# Substitutions in an antibody Fv against an FeS cluster biogenesis protein

The target is an FeS cluster biogenesis domain-containing protein from Bdellovibrionota.

Target sequence: MSDSVIDRDRINTPQIQLEDEARNQLIMMWKFDPTLEDKVFRFSIDGKGCDGFDYACGFDVAHDEDFKVLVEGSENKFFAFDPFAARYMPFVQLDFKQDFQNNTEGFVVTNLAQTDFKGKFWRKDPTKELPLKGQQ

Starting Fv, numbered sequentially along each chain: VH: QVQLVQSGAEVKKPGASVKVSCKASGYTSKEQLIHWVRQAPGQRPEWMGWIFLNLPGRKYSQKFQDRVNLTRDTSASTVFMELINLRFEDTAIYYCIREEDENPWGQGTLVTVSS VL: EIVLTQSPLSLPVTLGQPASISCRSSQDLQTLKGNNFLNWFQQRPGQSPRRLIYKGSNRDSGVPDRFSGSGSGTDFTLRISRVEAEDIGVYYCMQLKELPLTFGQGTRLEIK

Co-folded model of the target and the binder:
Amino acid sequence: MSDSVIDRDRINTPQIQLEDEARNQLIMMWKFDPTLEDKVFRFSIDGKGCDGFDYACGFDVAHDEDFKVLVEGSENKFFAFDPFAARYMPFVQLDFKQDFQNNTEGFVVTNLAQTDFKGKFWRKDPTKELPLKGQQ
Amino acid sequence: QVQLVQSGAEVKKPGASVKVSCKASGYTSKEQLIHWVRQAPGQRPEWMGWIFLNLPGRKYSQKFQDRVNLTRDTSASTVFMELINLRFEDTAIYYCIREEDENPWGQGTLVTVSS
Amino acid sequence: EIVLTQSPLSLPVTLGQPASISCRSSQDLQTLKGNNFLNWFQQRPGQSPRRLIYKGSNRDSGVPDRFSGSGSGTDFTLRISRVEAEDIGVYYCMQLKELPLTFGQGTRLEIK
Repeated sequence: MSDSVIDRDRINTPQIQLEDEARNQLIMMWKFDPTLEDKVFRFSIDGKGCDGFDYACGFDVAHDEDFKVLVEGSENKFFAFDPFAARYMPFVQLDFKQDFQNNTEGFVVTNLAQTDFKGKFWRKDPTKELPLKGQQ
Repeated sequence: QVQLVQSGAEVKKPGASVKVSCKASGYTSKEQLIHWVRQAPGQRPEWMGWIFLNLPGRKYSQKFQDRVNLTRDTSASTVFMELINLRFEDTAIYYCIREEDENPWGQGTLVTVSS
Repeated sequence: EIVLTQSPLSLPVTLGQPASISCRSSQDLQTLKGNNFLNWFQQRPGQSPRRLIYKGSNRDSGVPDRFSGSGSGTDFTLRISRVEAEDIGVYYCMQLKELPLTFGQGTRLEIK
């Protein structure tokens, strides 16, 4: 009862706006780091606050339930979303940014649909529900 | 043919830091991934991290991530490994390694930590 | 992290005789594509290591054909068909299946 299963058939595969810096970084990491050969690049939801969901991304093991998207410029490498992430991250932008002041760098994920899941009242919209098996 | 040339040996006191350079020379592609490993006396080599020479990416071993900083100077074809808060057990030979079809190791840099 | 166990740790050999070094992995080093991410290195006295074998069985350029690598998954072997004097040194296996990269304990090859 409390363990309802997400109905993947009612979730669209996400779309990714892949910036050139991120694409090049991904392709070169897969090319030169052999420990990534079997990995996907996962988008995930870490939590939520009043400003909407918090997002994360990184290389990860593939799962059977994943929604997969071929990475532009690769032959056989994929982005991955679990069904929950796929429902709430339908349009994402992935970039790679450097912070020269702090000598840090990393992938930056932005949910281009973030405003649809922001604030107190978005959960009342039935078009934004999480589809579950056995519901109509 | 690619060669990796490292900076010279160093003697440091506990609590100090060290910065080892590794210059790539010879015939090479633009994109190079450089690994850092160390080998303490009588012990197996130990991986510390990797850094791209001509791209921004880098990665750290979880064991070292709080004490190691990998940096690059692309115009000089050089990467650097800095290890802070040195301890006696950090005495080792530090190597840079190119990850490619040619897999050269640098000549090694002995870092000795003694009081 | 993946543990590599080499045997023997010390290997005295008569010149011209064969030598074999075993490397066992705590985890499967074969990828879904069938690649075995296990390399072999030679470290001569006073020198930096050099790669001999990559992906379990591929000999590097310039490595004499008396060196060969075999095995898959968790069990790997480096063979020297006829040991020569310049083969004295320590031999390491290393895995590249997962980070952190890890090495075997090393096998010291000596001439009797």

All structures here are predicted, and the binding outcomes are computed from their interfaces rather than measured.

## 1. Heavy Phe52 to His

Changing heavy Phe52 to His makes predicted binding much weaker. In CDR-H2, the phenyl ring rests against target Met28, Met29 and Phe32, a nonpolar patch on a helix. Histidine is smaller and more polar, so it probably suits that patch poorly, although the variant cannot be placed reliably on the target. The starting design is retained.

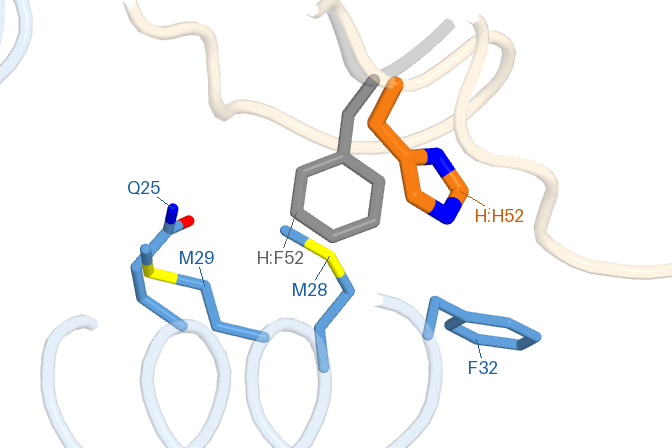
Heavy Phe52 to His, with the old side chain in gray, the new one in orange, and target Gln25, Met28, Met29 and Phe32 in blue. These views use one predicted model apiece and draw its polar contacts as dashes; the text goes by what most predictions agree on, which may be fewer bonds.

## 2. Heavy Lys30 to Glu

With heavy Lys30 changed to Glu, computed binding goes up. The lysine in CDR-H1 has no lasting contact with the target, whereas glutamate forms a salt bridge with target Lys31 and lies against target Phe32. Heavy Phe52 also reaches target Gln25. Placing a negative charge near the target's lysine plausibly explains the gain. This variant becomes the best design so far.

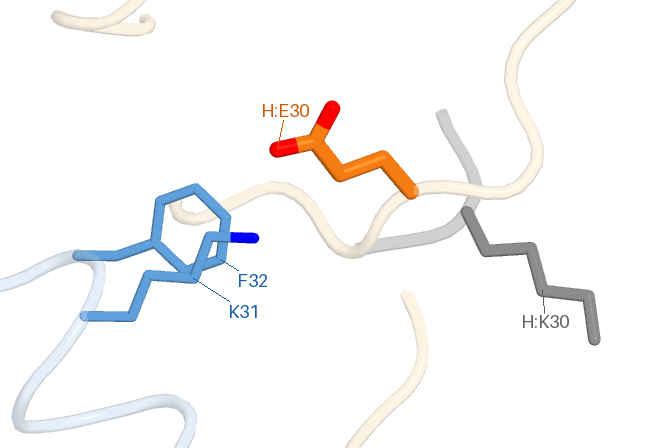
Heavy Lys30 to Glu beside target Lys31 and Phe32.

## 3. Heavy Glu30 to Tyr, light Thr31 to Ile and light Leu96 to Glu

Combining heavy Glu30 to Tyr, light Thr31 to Ile and light Leu96 to Glu gives a far poorer predicted binder. No reliable bound arrangement emerges, so the old contacts are the only clues. Tyrosine cannot keep the salt bridge to target Lys31, isoleucine lacks threonine's hydroxyl for hydrogen bonding to target Glu37, and glutamate puts a charge where leucine meets target Pro34. Any of these could contribute, and none is kept.

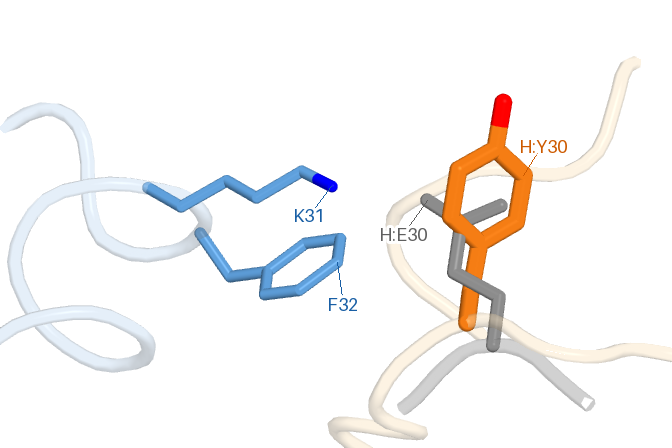
Heavy Glu30 to Tyr, laid onto the earlier design's pose, with target Lys31 and Phe32.

## 4. Heavy Glu31 to Ile

Heavy Glu31 to Ile is computed to be strongly unfavorable. Both side chains touch target Met28 and Phe32 from CDR-H1, and the variant even adds a hydrogen bond from the heavy Pro56 backbone to target Gln25. The contacts do not explain the loss. Glutamate stays, a reminder that nonpolar neighbors do not always call for a nonpolar substitution.

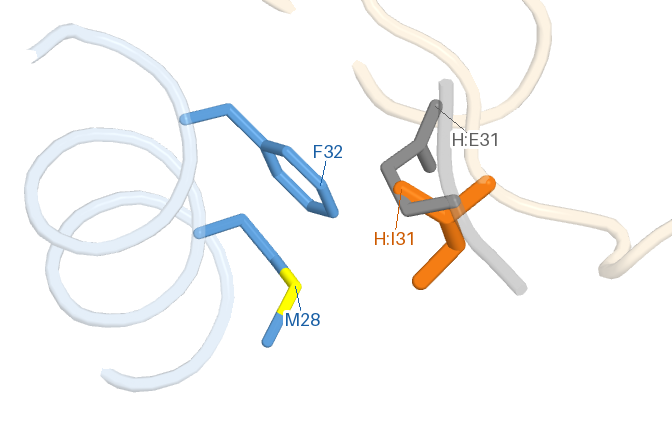
Heavy Glu31 to Ile next to target Met28 and Phe32.

## 5. Heavy Glu99 to Gln, light Leu32 to Lys and light Leu99 to Ser

Together, heavy Glu99 to Gln, light Leu32 to Lys and light Leu99 to Ser make predicted binding stronger. In CDR-H3, glutamate has no consistent target partner, while glutamine, whose amide can act as a donor, hydrogen bonds to the backbone of target Phe32. The lysine in CDR-L1 preserves leucine's packing and backbone hydrogen bond with target Asp38. The serine in CDR-L3 only grazes target Thr35, which leucine rested against.

Elsewhere, heavy Trp50 gains packing and a hydrogen bond with target Asp33, and the heavy Pro56 backbone bonds to target Gln25 as heavy Phe52 leaves it. No single substitution can take the credit, and all three enter the best design so far.

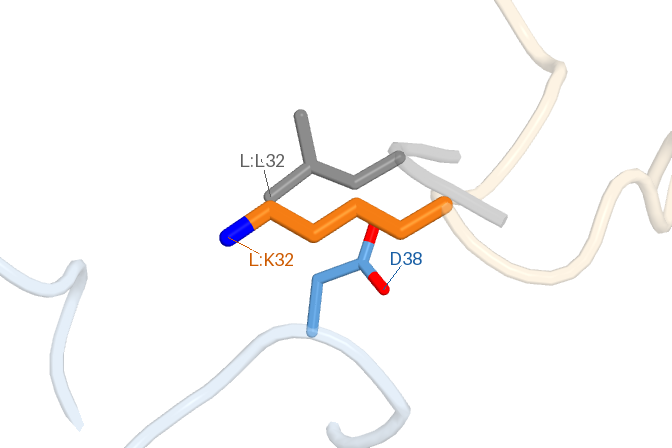
Light Leu32 to Lys beside target Asp38.

## 6. Heavy Phe52 to Tyr, heavy Gln99 to Glu and light Asn35 to Glu

A variant carrying heavy Phe52 to Tyr, heavy Gln99 to Glu and light Asn35 to Glu is much less likely to bind, by the model. Its position on the target is uncertain. Tyrosine brings a hydroxyl to the nonpolar helix patch, heavy Glu99 lacks the amide that bonds to target Phe32, and light Glu35 may repel target Glu37, the asparagine's hydrogen bond partner. These effects cannot be separated here, and the variant is dropped.

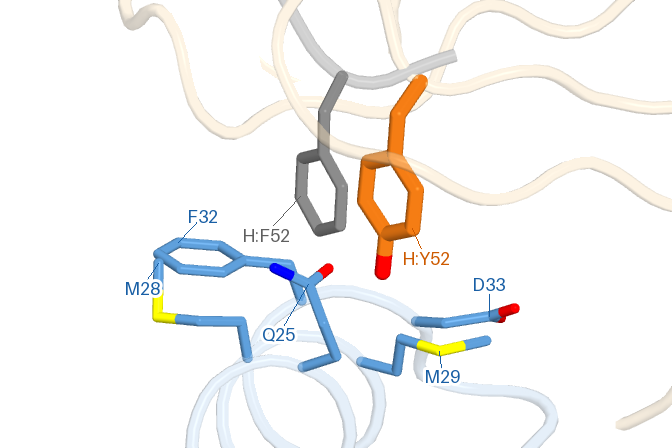
Heavy Phe52 to Tyr with target Gln25, Met28, Met29, Phe32 and Asp33.

## 7. Heavy Gln99 to Glu, light Lys32 to Ser and light Ser99 to Ile

When heavy Gln99 becomes Glu, light Lys32 becomes Ser and light Ser99 becomes Ile, computed binding drops sharply. Light Ser32 keeps the backbone bond to target Asp38 and trades packing for a further hydrogen bond, while light Ile99 settles against target Thr35.

The heavy chain, however, loses the bond from position 99 to target Phe32, the packing of Trp50 with target Asp33, and the backbone bonds from Pro56 and Gly57 to target Gln25 and Glu105. Those losses may outweigh the new contacts, though no one substitution can be blamed. The best design so far is unchanged.

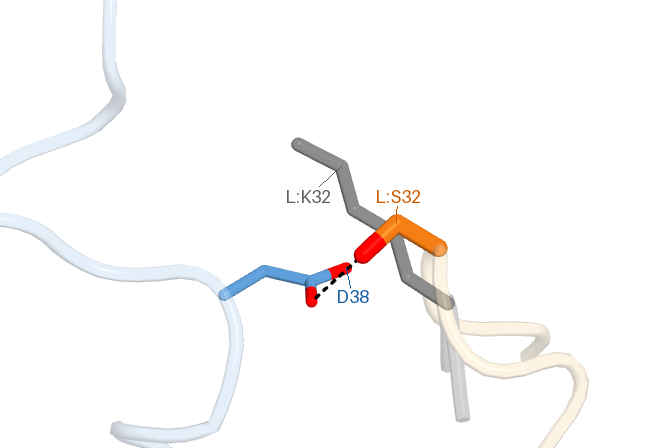
Light Lys32 to Ser next to target Asp38.

## 8. Heavy Lys59 to Tyr

Heavy Lys59 to Tyr yields a poorer predicted binder. This CDR-H2 lysine forms a salt bridge with target Asp33 and a hydrogen bond with target Thr35. Tyrosine maintains neither, and heavy Trp50 also loses its packing with target Asp33. A flexible, positive side chain appears to suit this acidic loop better than a neutral ring, so lysine is kept.

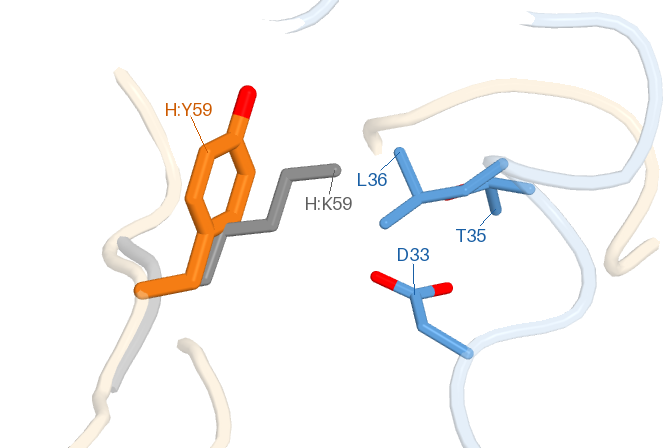
Heavy Lys59 to Tyr with target Asp33, Thr35 and Leu36.

## 9. Light Thr31 to Tyr

Changing light Thr31 to Tyr leaves predicted binding far weaker. Both residues lie against target Glu37 and Asp38, but only threonine hydrogen bonds to Glu37. Its CDR-L1 neighbors are affected too: light Lys32 lets go of target Asp38, and light Lys33 no longer touches target Glu37. The bulky ring may push the loop away. A need for a small polar residue would also fit the isoleucine in variant 3. Threonine remains.

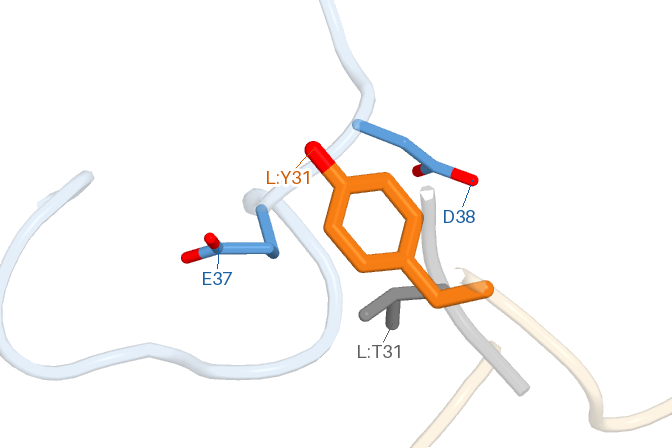
Light Thr31 to Tyr beside target Glu37 and Asp38.

## 10. Heavy Leu55 to Met

Heavy Leu55 to Met is computed to be favorable. From CDR-H2, leucine touches target Met28, while methionine spans both Met28 and Gln25, about a helical turn apart. Heavy Glu31 meanwhile shifts from target Phe32 to Met28. The longer, unbranched side chain probably follows the helix surface more closely while staying nonpolar. This variant is now the best design so far.

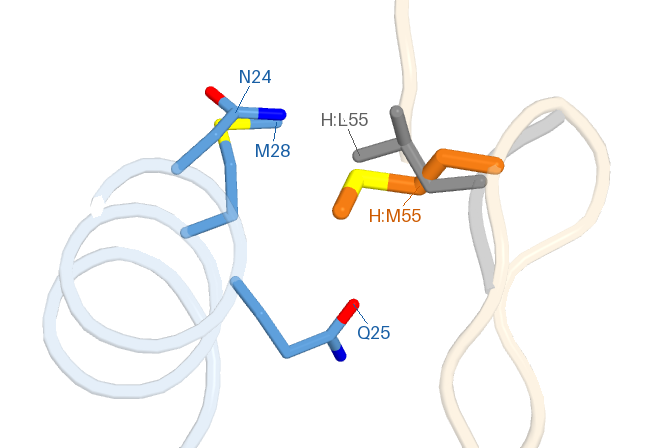
Heavy Leu55 to Met with target Asn24, Gln25 and Met28.

## 11. Light Ser99 to Tyr

With light Ser99 changed to Tyr, computed binding goes down. Serine hardly reaches target Thr35, whereas tyrosine covers target Asp33 and Thr35 and hydrogen bonds to Asp33. Heavy Arg58 and light Asn35 also gain contacts with target Asn103 and Glu37, respectively. Yet heavy Leu33 loses touch with target Asp33, and heavy Trp50 gives up both its bond to that residue and its packing with target Met29. Tyrosine may be competing with the heavy chain for the same spot, and it is not adopted.

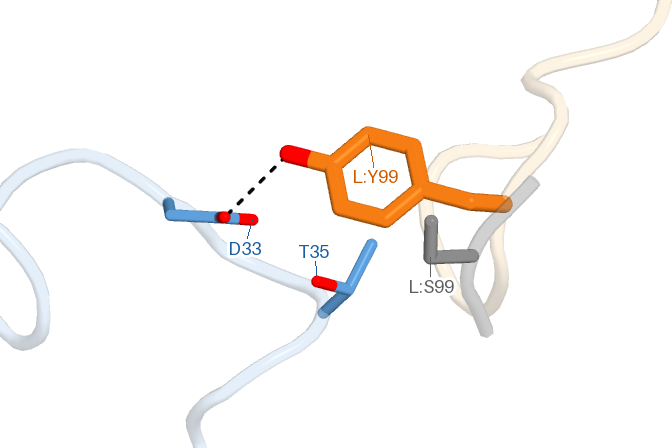
Light Ser99 to Tyr next to target Asp33 and Thr35.

## 12. Heavy Phe52 to Tyr

On its own, heavy Phe52 to Tyr gives a much poorer predicted binder. The ring still meets target Met29 and Phe32 but loses Met28. Although heavy Glu31 regains target Phe32, heavy Leu33, Trp50 and Arg58 lose contacts with target Asp33, Met29 and Asn103, respectively. Taken with the histidine result, this suggests that the site tolerates polar groups on the ring poorly. Phenylalanine stays.

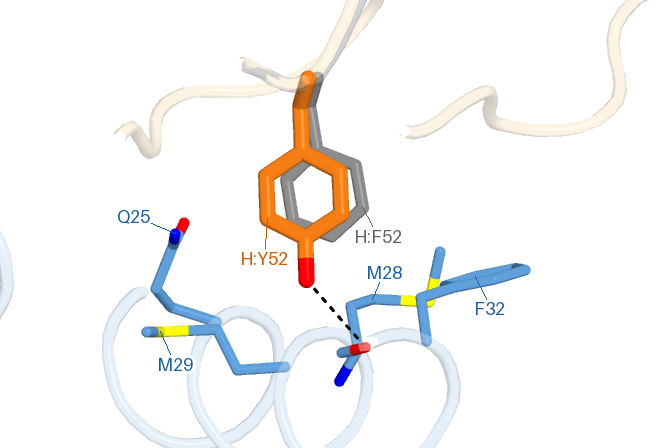
Heavy Phe52 to Tyr beside target Gln25, Met28, Met29 and Phe32.

## 13. Light Leu96 to Ser

Light Leu96 to Ser leaves predicted binding about the same. This CDR-L3 position still touches target Pro34, and its backbone now hydrogen bonds to that of target Thr35. Light Lys33 also no longer sits near the similarly charged target Lys77. These gains may simply offset the smaller nonpolar surface. Leucine is carried forward.

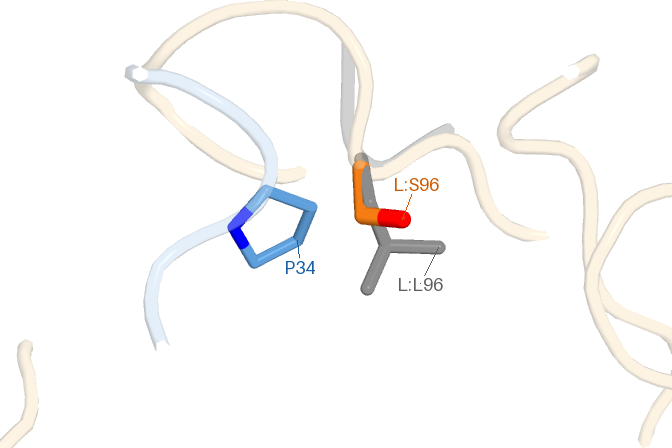
Light Leu96 to Ser with target Pro34.

## 14. Light Phe37 to His

Light Phe37 to His is computed to be roughly neutral. In CDR-L1, phenylalanine leans against target Pro34 and Glu37. Histidine keeps the proline contact and hydrogen bonds to the glutamate instead, while light Lys33 parts from target Glu37 and Lys77. This partly polar site seems to accept either ring. The best design so far retains phenylalanine.

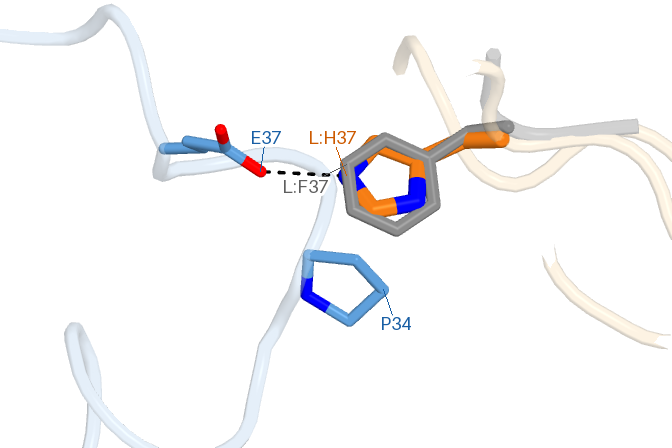
Light Phe37 to His beside target Pro34 and Glu37.

## 15. Heavy Arg58 to Lys

After heavy Arg58 is changed to Lys, computed binding is essentially unchanged. The CDR-H2 arginine lies along target Glu105, forms a salt bridge with it and hydrogen bonds to the backbone of target Asn103. Lysine keeps only the packing. Those polar contacts may add little overall, perhaps because heavy Arg72 also pairs with target Glu105. Arginine is retained.

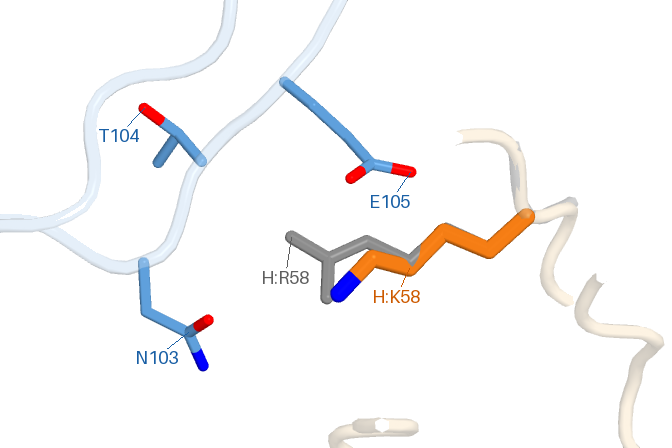
Heavy Arg58 to Lys with target Asn103, Thr104 and Glu105.

## The final design

The overall best is variant 10, a far better predicted binder than the starting design, with a confidently modelled interface. It carries heavy Lys30 to Glu, Leu55 to Met and Glu99 to Gln, plus light Leu32 to Lys and Leu99 to Ser.

Final sequence: VH: QVQLVQSGAEVKKPGASVKVSCKASGYTSEEQLIHWVRQAPGQRPEWMGWIFLNMPGRKYSQKFQDRVNLTRDTSASTVFMELINLRFEDTAIYYCIRQEDENPWGQGTLVTVSS VL: EIVLTQSPLSLPVTLGQPASISCRSSQDLQTKKGNNFLNWFQQRPGQSPRRLIYKGSNRDSGVPDRFSGSGSGTDFTLRISRVEAEDIGVYYCMQLKESPLTFGQGTRLEIK

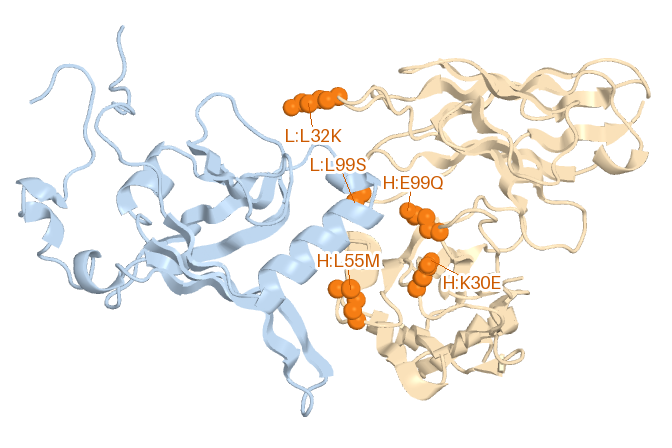
The whole final complex, with the target in pale blue, the binder in pale orange and side chains that differ from the start as orange spheres.

## What this target wants from a binder

Against the target helix bearing Gln25, Met28, Met29 and Phe32, the predictions favor nonpolar CDR-H2 side chains: phenylalanine at heavy 52 and flexible methionine at heavy 55, alongside heavy Trp50. Nearby, they prefer glutamate at heavy 30 and 31, although the salt bridge from Glu30 is not among the final design's contacts.

Along the acidic target loop from Asp33 to Asp38, they favor positive charge and hydrogen bond donors, notably heavy Lys59 and the small light Thr31. Heavy Gln99 fits this pattern, but is tested only in combinations. Light Ser96, light His37 and heavy Lys58 are each tolerated without a predicted gain.

The predictions argue against polar rings at heavy 52, isoleucine at heavy 31, and tyrosine at heavy 59, light 31 or light 99. New contacts alone do not ensure stronger predicted binding, especially when neighboring residues lose theirs.